Streptococcus acyl carrier protein and a nanobody: what each substitution does at the interface

The target is acyl carrier protein from Streptococcus, and the binder is a nanobody (VHH).

Target sequence: MNIETRLLKLLSKNGFQITLDNLDYPLDFDSLRYMELLILIEEEFGFDLHESDFVELYTFKDLFEFVITEYEKNR

Starting nanobody: QVQLQESGGGSVQPGGSLTLSCAASGYTENIKASGWFRQAPGKENEGVAAIRISDGIATYADSVKGRFTISRDNAKDTVYLRMNSLKPEDTAIYYCASVVLYPGSTVAEEYWGQGTQVTVSS

Predicted complex (target, then binder):
Amino acid sequence: MNIETRLLKLLSKNGFQITLDNLDYPLDFDSLRYMELLILIEEEFGFDLHESDFVELYTFKDLFEFVITEYEKNR
Amino acid sequence: QVQLQESGGGSVQPGGSLTLSCAASGYTENIKASGWFRQAPGKENEGVAAIRISDGIATYADSVKGRFTISRDNAKDTVYLRMNSLKPEDTAIYYCASVVLYPGSTVAEEYWGQGTQVTVSS
């Protein structure tokens, strides 16, 4: 299954309003919403994330690229 | 289901300290993160701090960094917010919230307490 599709589905199910057409939208979350995102990604893709991994992520596009890169590293 | 019970609110002078507690009960083993929010009169709800339950990693809003500390005691299923150097701007109702993710689920659930008042005034 396409990693982008998996990530979109995960985010949509959890109330993140994102499509492939608006990936330039900012990652502008409160602290708990941010932790929720971290936890969802870790559980879905099976890799360990720390807050520092998200420091350089400003948009959903940055997040998608990060997740794809991390998933391919852990194949 | 999870129930959250806040305590520790009250009135203090500027520069004072309070510690809030959030005790979780019910099906608590799948709580993955907890946090504190606040709502001042006439303002939107603001996230204050959050903690990942498994390892205690915490994040903070810029407005409280260096003054507030979130911590947890997993044996008691309780999360704390230690608030130092309180300012009138910190006056708000403080809410505890927890994120629950059950095994096999891709949908996180959020549970909220009823809130506790913190008032900072001279």

Both the structures and the binding outcomes described here are computed, and nothing has been measured. Residues are numbered sequentially along each chain.

The first step makes two CDR2 substitutions in the starting design, I57Y and T59E. Affinity annotation (I57Y, T59E): predicted improvement over the incumbent, so both are carried forward. I57 only grazes the target's M35 and H50, while Y57 lies against M35, E51 and F54. T59 gives up its hydrogen bond to the target's S31, and E59 rests on S31 and M35 instead. The broad aromatic ring at 57 probably helps, though the pair was tested together.

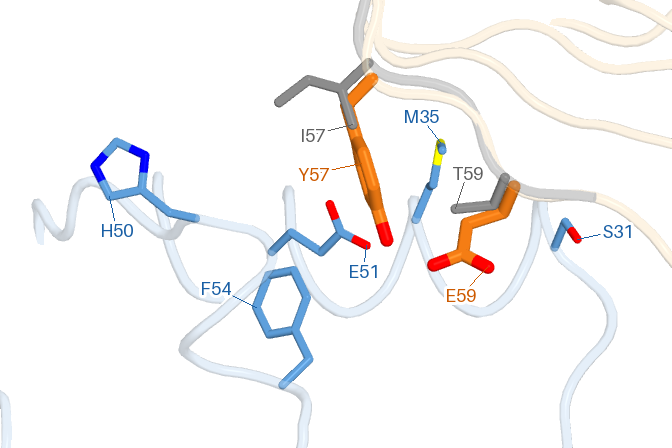
Close-up of I57Y and T59E, with the old side chains in gray, the new ones in orange and target residues S31, M35, H50, E51 and F54 in blue. The close-ups each come from a single predicted structure, whose polar contacts are dashed; a bond that most other predictions lack is treated as absent in the text.

Next come G35F in CDR1 and Y57D in CDR2. With G35F and Y57D in place, predicted binding falls, and the incumbent stays. F35 does gain contact with the target's L32 and M35, where G35 had almost none. D57, however, keeps none of the tyrosine's contacts with M35, E51 and F54, and the neighboring A50 loses S31 and L32. A likely factor is that aspartate is small and negatively charged, a poor replacement for an aromatic ring beside the target's E51.

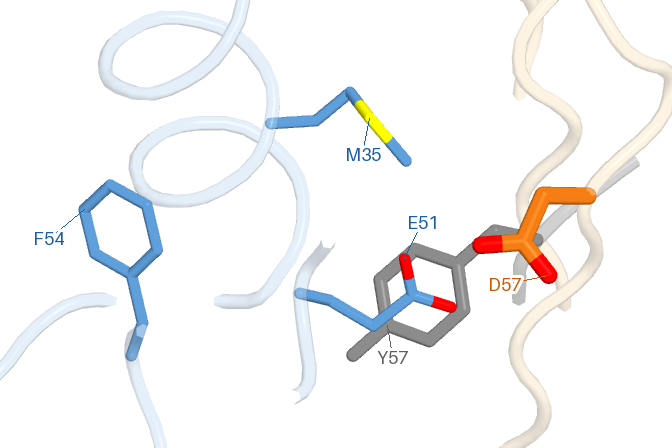
Close-up of Y57D, with target residues M35, E51 and F54.

The following step combines E59G in CDR2 with A108S and E110W in CDR3. Evaluated E59G, A108S and E110W: this binder is predicted to bind more strongly than the incumbent, and becomes the new one. G59 now only brushes S31 and M35. S108 keeps the backbone hydrogen bond to the target's N14 and adds hydrogen bonds to N14 and E36. At 110, a glutamate that sat near the like-charged E36 gives way to a tryptophan that covers L32, R33 and E36 and hydrogen-bonds to E36. Removing that repulsion plausibly contributes, but the three changes can't be separated.

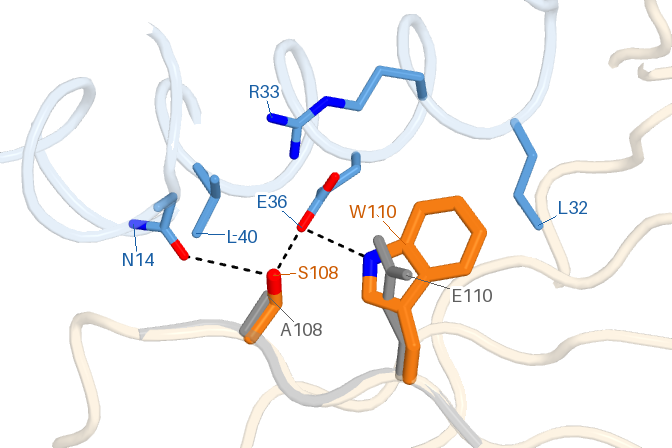
Close-up of A108S and E110W, with target residues N14, L32, R33, E36 and L40.

Three CDR3 positions change at once in the next step: V99R, T106R and S108T. It is the V99R, T106R, S108T variant whose binding is modelled here, and that binding is far weaker than the incumbent's, so the incumbent stays. R99 trades V99's contacts with L32 and E36 for a salt bridge to the target's E43. R106 finds no steady partner, whereas T106 had hydrogen-bonded to K13 and, through its backbone, to N14. T108 moves over to E43, and the whole binder shifts, with K32, A33 and F37 losing contacts. One new salt bridge apparently doesn't repay that much lost packing.

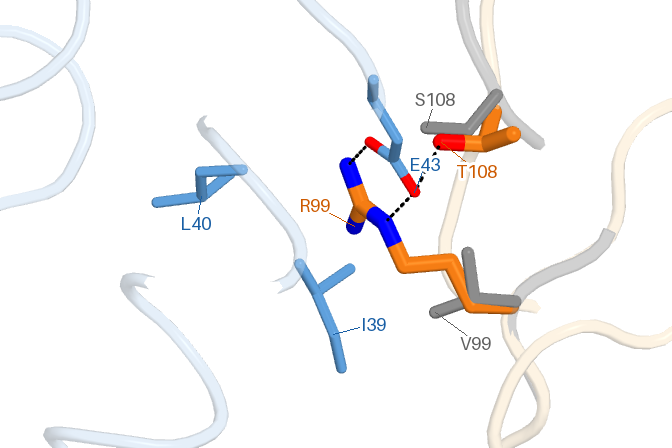
Close-up of V99R and S108T, with the old binder laid onto the new pose and target residues I39, L40 and E43.

CDR2 is next, with A50I and G59I. Following A50I and G59I, this binder is predicted to bind the target much more weakly, and neither change is kept. I50 still touches L32 and M35 but loses S31, and I59 gains S31, Y34 and M35. Elsewhere, A33 lets go of M35, V99 lets go of E36, and the Y60 backbone loses its hydrogen bond to S31. The added bulk may simply be too large for this closely packed patch.

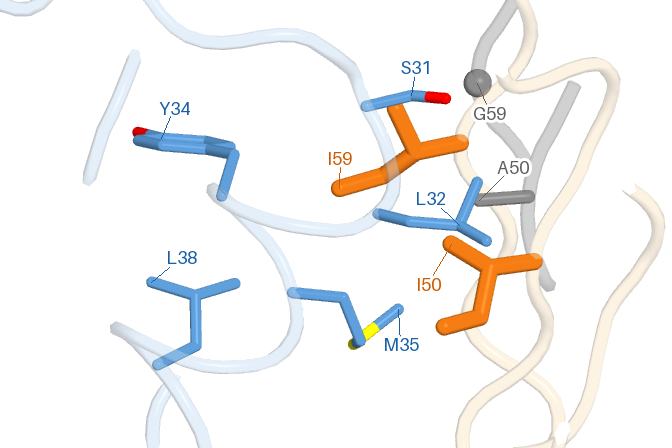
Close-up of A50I and G59I, with target residues S31, L32, Y34, M35 and L38.

K32N and S34Y in CDR1 are then combined with A50S in CDR2. Affinity annotation (K32N, S34Y, A50S): large predicted decline from the incumbent, which stays. In the incumbent, K32 lies on the target's I39, binder residue S34 just reaches L32, and A50 nestles against S31, L32 and M35. The variant yields no model reliable enough to say which of these survive. One possible factor is that asparagine lacks lysine's positive charge, which suits an acidic target.

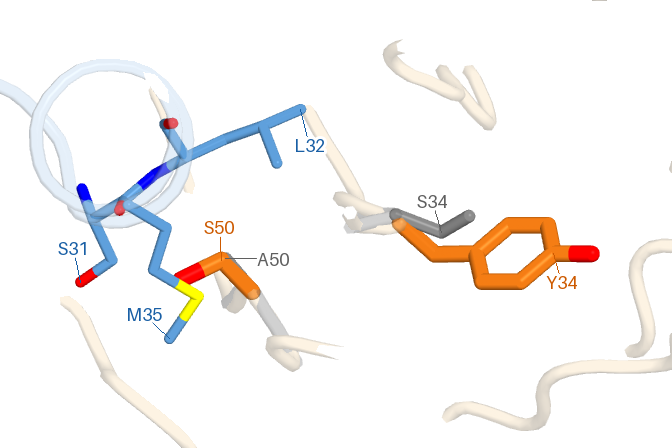
Close-up of S34Y and A50S, with the variant laid onto the earlier design's pose and target residues S31, L32 and M35.

A50L in CDR2 and T106I in CDR3 follow. With A50L and T106I in place, predicted binding falls steeply, and the incumbent stays. A50 had been touching S31, L32 and M35, and T106 had been hydrogen-bonding to K13 and, through its backbone, to N14. The new arrangement can't be modelled with confidence. Isoleucine's side chain has no polar group, so it can't replace threonine's hydrogen bond to K13, which may be part of the cost.

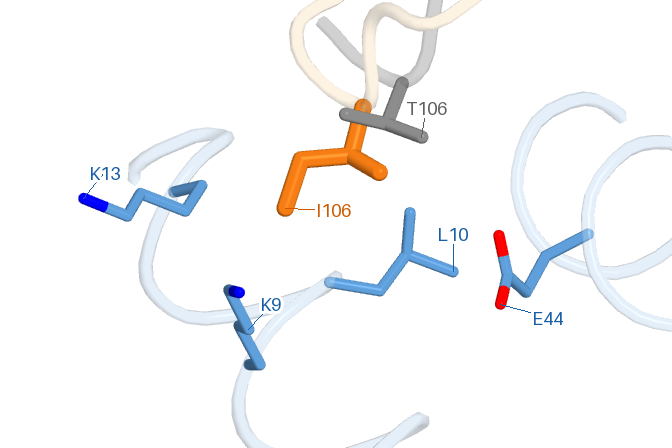
Close-up of T106I, with target residues K9, L10, K13 and E44.

Another pairing joins K32E in CDR1 to G59A in CDR2. Evaluated K32E and G59A: this binder is predicted to bind far more weakly than the incumbent, which is retained. K32 had rested on I39, and G59 had only skimmed S31 and M35. There is no dependable pose for the variant, so its contacts are unknown. Swapping a positive charge for a negative one is probably unfavorable against a surface this rich in glutamates.

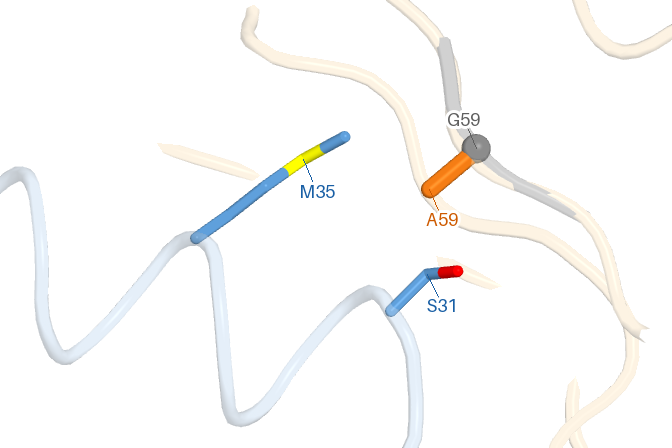
Close-up of G59A, with the variant laid onto the earlier design's pose and target residues S31 and M35.

A58L in CDR2 and L101S in CDR3 are tried together. It is the A58L, L101S variant whose binding is computed here, and that binding is far weaker than the incumbent's, so both changes are dropped. A58 sits at the edge, near M35, while L101 packs against the target's L40 and E43. The variant's own contacts can't be modelled reliably. Serine is smaller and more polar than leucine, so it probably gives L40 a poorer partner.

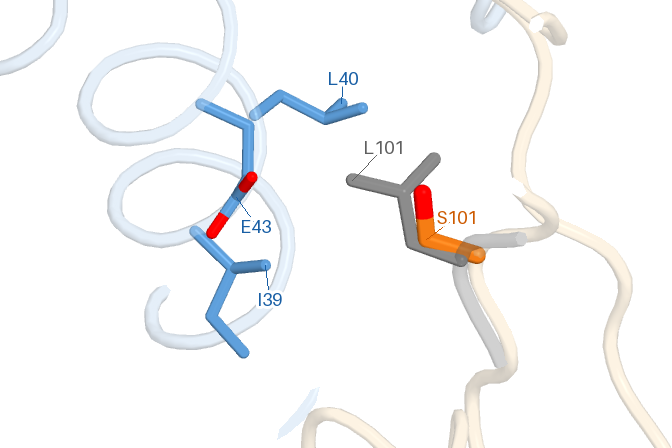
Close-up of L101S, with the variant laid onto the earlier design's pose and target residues I39, L40 and E43.

The next step is a lone CDR2 substitution, D55N. Following D55N, this binder is predicted to bind the target more strongly, and N55 enters the incumbent. D55 has no steady contact, and N55 makes only a marginal one with H50 and E51. The more telling change is next door: R52, already paired with the target's E42, gains a second salt bridge, to E51. Y57 loses M35 but keeps E51. Taking a negative charge away from the neighborhood of E51 and R52 is a reasonable explanation, and here no other edit shares the credit.

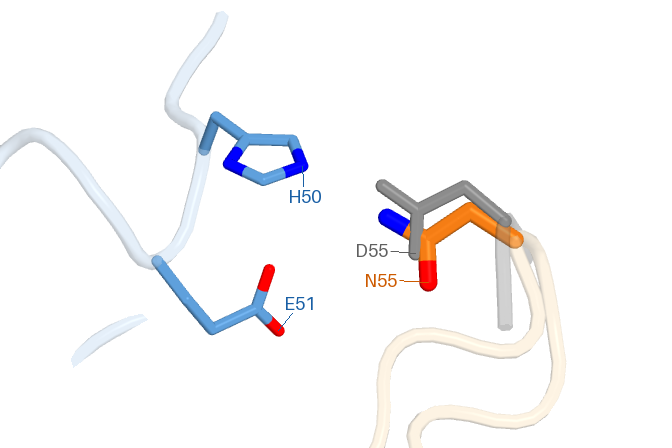
Close-up of D55N, with target residues H50 and E51.

Back in CDR3, L101G is paired with S108Y. Affinity annotation (L101G, S108Y): large predicted decline from the incumbent, which stays. L101 had covered L40 and E43, and S108 had held N14 and E36 through hydrogen bonds. No trustworthy pose emerges to show what replaces them. Glycine has no side chain to offer L40, so some loss of packing is likely, but the share owed to the tyrosine is unknown.

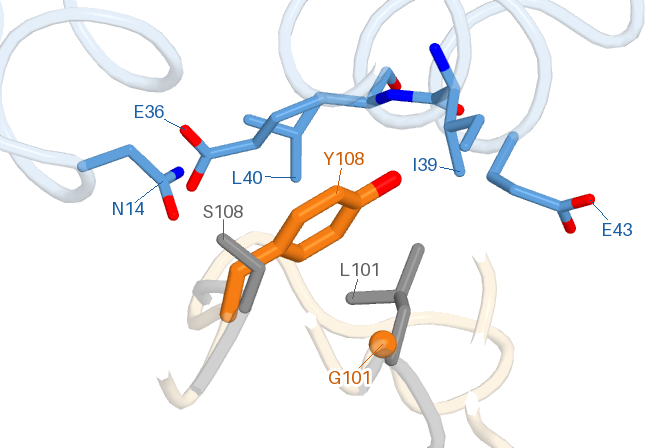
Close-up of L101G and S108Y, with the variant laid onto the earlier design's pose and target residues N14, E36, I39, L40 and E43.

A33P in CDR1 and S108L in CDR3 are next. With A33P and S108L in place, predicted binding drops sharply, and the incumbent stays. A33 had packed on M35, and S108 had made its hydrogen bonds to N14 and E36. The variant's interface is not confidently modelled. Leucine's side chain can't hydrogen-bond, so the S108 side chain's polar contacts are presumably lost, while proline's contribution can't be judged separately.

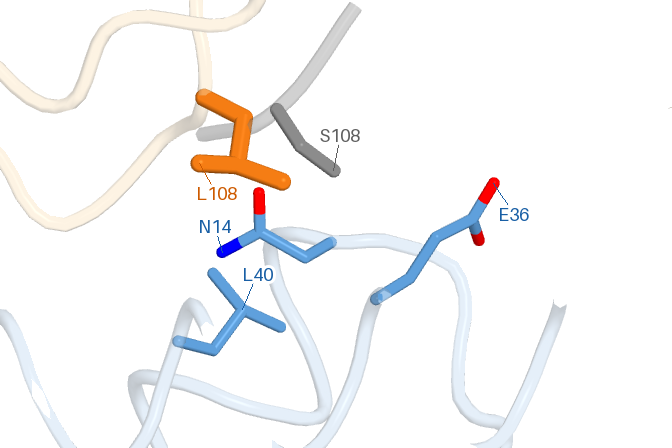
Close-up of S108L, with target residues N14, E36 and L40.

V107G and S108F change two neighbors in CDR3. Evaluated V107G and S108F: this binder is predicted to bind far more weakly than the incumbent, which is kept. G107 loses V107's packing on the target's K13. F108 retains the backbone hydrogen bond to N14 and gains I39 and L40, but the side-chain hydrogen bonds disappear. K32 also loses I39, V99 loses E36 and L101 loses L40. The large ring seems to take over surface that other residues were already using.

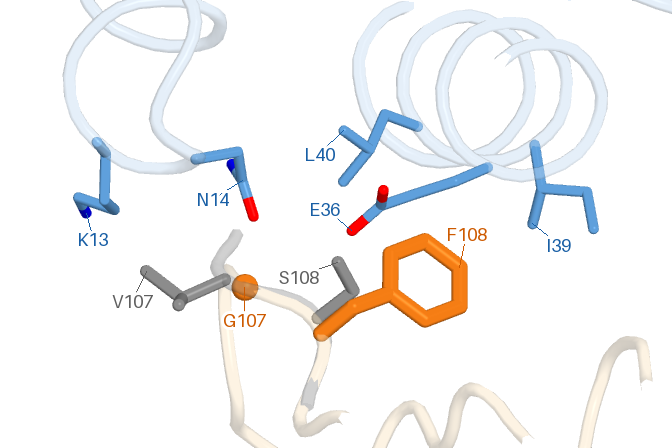
Close-up of V107G and S108F, with target residues K13, N14, E36, I39 and L40.

S34G in CDR1 is combined with A50V and Y57Q in CDR2. It is the S34G, A50V, Y57Q variant whose binding is predicted here, and that binding is much weaker than the incumbent's, so nothing is carried forward. G34 and V50 touch the same target residues as their predecessors. Q57 moves from E51 to M35, and R52 loses its salt bridge to E51. That lost charge pairing is a plausible part of the decline, though three edits are involved.

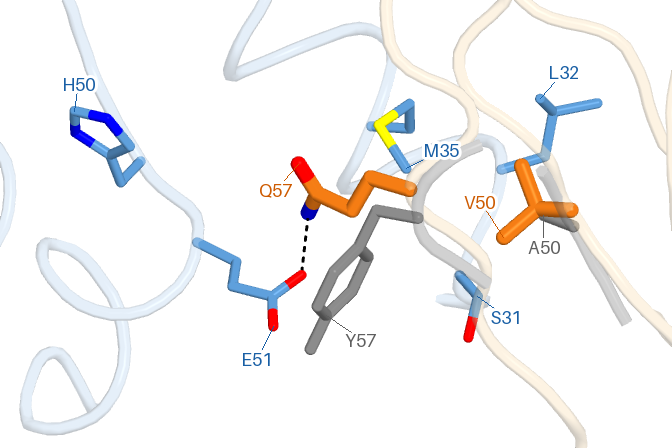
Close-up of A50V and Y57Q, with target residues S31, L32, M35, H50 and E51.

A50L now appears on its own. Following A50L, this binder is predicted to bind the target much more weakly, and A50 stays. L50 still reaches S31, L32 and M35, so the loss doesn't show at position 50 itself. It shows around it: F37 leaves D30, V99 leaves E36, and W110 leaves R33. The extra size probably disturbs its surroundings. Since this substitution is costly alone, it could also account for much of the earlier decline alongside T106I.

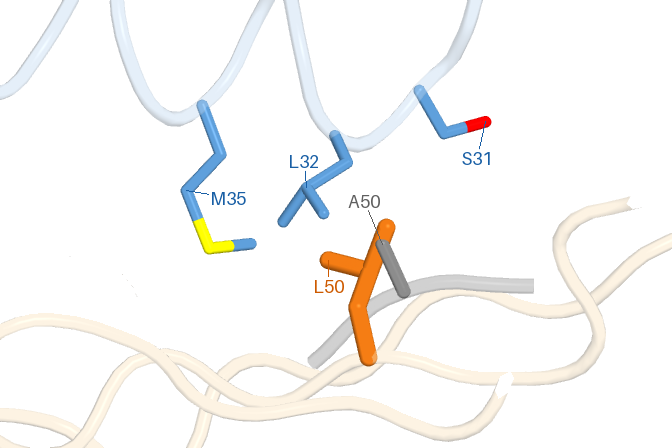
Close-up of A50L, with target residues S31, L32 and M35.

K32M in CDR1 joins A50Y and I51F in CDR2. Affinity annotation (K32M, A50Y, I51F): large predicted decline from the incumbent, which stays. M32 still lies on I39, Y50 still covers S31, L32 and M35, and F51 merely grazes M35 as I51 did. R52 and Y57 even gain M35, and the only listed loss is the Y60 backbone hydrogen bond to S31. The contacts don't really explain a drop this large.

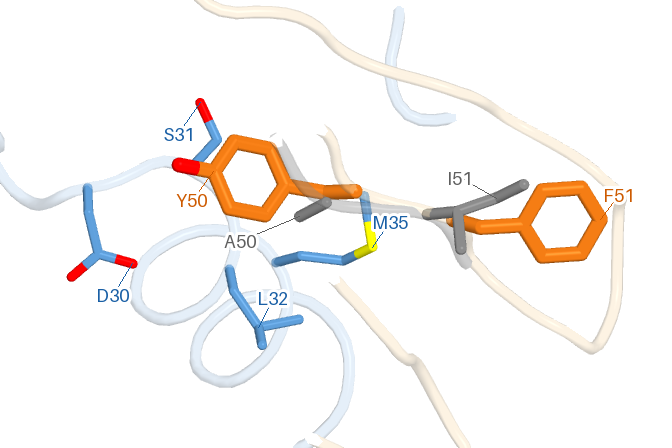
Close-up of A50Y and I51F, with target residues D30, S31, L32 and M35.

G35Y in CDR1 and A58V in CDR2 make the next pair. With G35Y and A58V in place, predicted binding falls a long way, and the incumbent stays. Both original residues have only marginal contact, G35 with L32 and A58 with M35. No credible pose is available for the variant, so the cause stays open. Both replacements are larger, and crowding is one possibility.

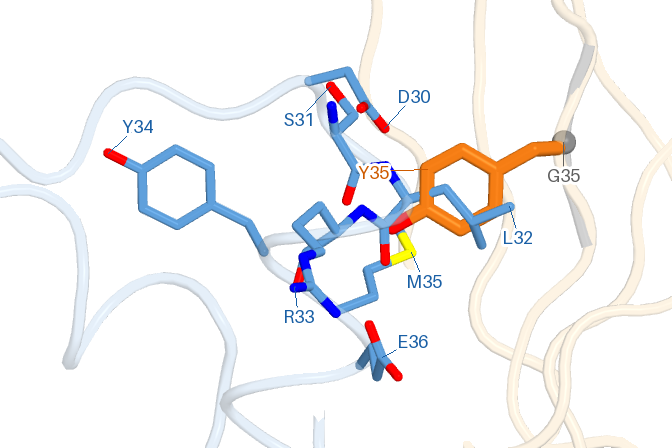
Close-up of G35Y, with the variant laid onto the earlier design's pose and target residues D30, S31, L32, R33, Y34, M35 and E36.

G59K in CDR2 is tested with A97Y in CDR3. Evaluated G59K and A97Y: this binder is predicted to bind far more weakly than the incumbent, which remains in place. The new side chains do find partners, K59 on S31 and Y34 and Y97 on L32. Meanwhile F37 loses D30, V99 loses E36, and the Y60 backbone loses its hydrogen bond to S31. The bulkier residues appear to gain contact at their neighbors' expense.

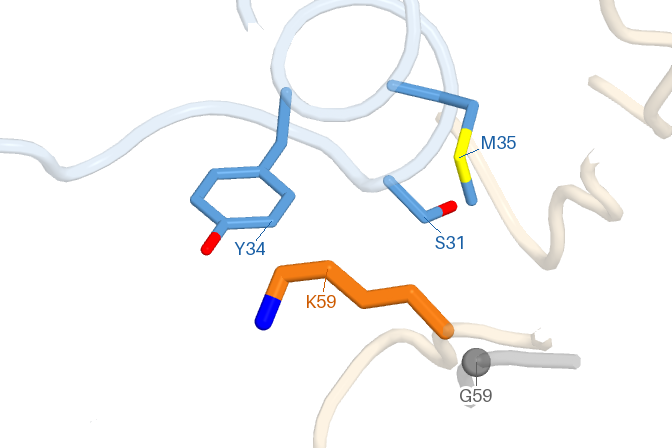
Close-up of G59K, with target residues S31, Y34 and M35.

The best design overall is therefore the incumbent set by D55N. It differs from the start by D55N, I57Y, T59G, A108S and E110W, and is predicted to bind far more strongly than the starting nanobody.

Final nanobody: QVQLQESGGGSVQPGGSLTLSCAASGYTENIKASGWFRQAPGKENEGVAAIRISNGYAGYADSVKGRFTISRDNAKDTVYLRMNSLKPEDTAIYYCASVVLYPGSTVSEWYWGQGTQVTVSS

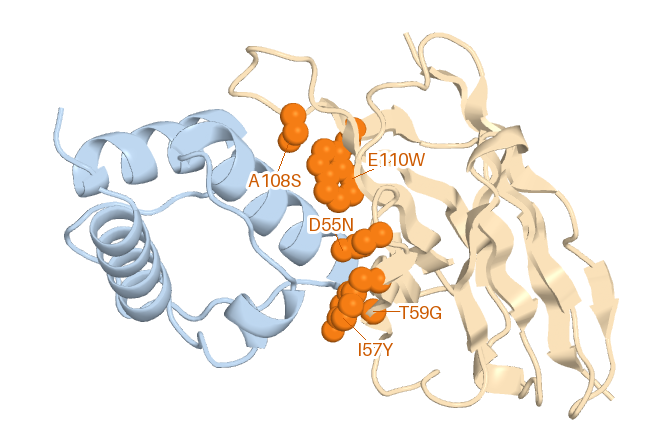
The whole final complex, with the target in pale blue, the binder in pale orange and the side chains that differ from the start as orange spheres.

What does this target want from a binder? The predictions favor small residues where the binder sits close to S31, L32 and M35. Position 50 is the clearest case: alanine is the residue to keep, leucine is costly even alone, and isoleucine, serine, valine and tyrosine all appear in much weaker combinations. Glycine at 59 and 35 follows a similar pattern, though every replacement there was tested in company.

The target's glutamates favor positive or neutral partners. R52 pairs with E42 and E51, and N55 beside it is preferred to aspartate. K32, resting on I39, is best left as lysine, although its replacements were never tested alone. More positive charge isn't automatically better, since V99R came with a much weaker prediction despite its new salt bridge to E43.

Aromatic side chains look useful at two places: Y57 near E51, and W110 over L32, R33 and E36. In CDR3, V99 and L101 supply greasy contact with L32 and L40, while T106 and S108 supply hydrogen bonds to K13, N14 and E36. At 108, threonine, tyrosine, leucine and phenylalanine all came with large predicted losses, always alongside other edits, so a small polar serine is the safer choice.

What to avoid is added bulk at the tight positions, negative charge facing the glutamates, and judging a substitution only by the contacts it gains. Several variants here gained contacts locally, lost them elsewhere, and were predicted to bind much more weakly.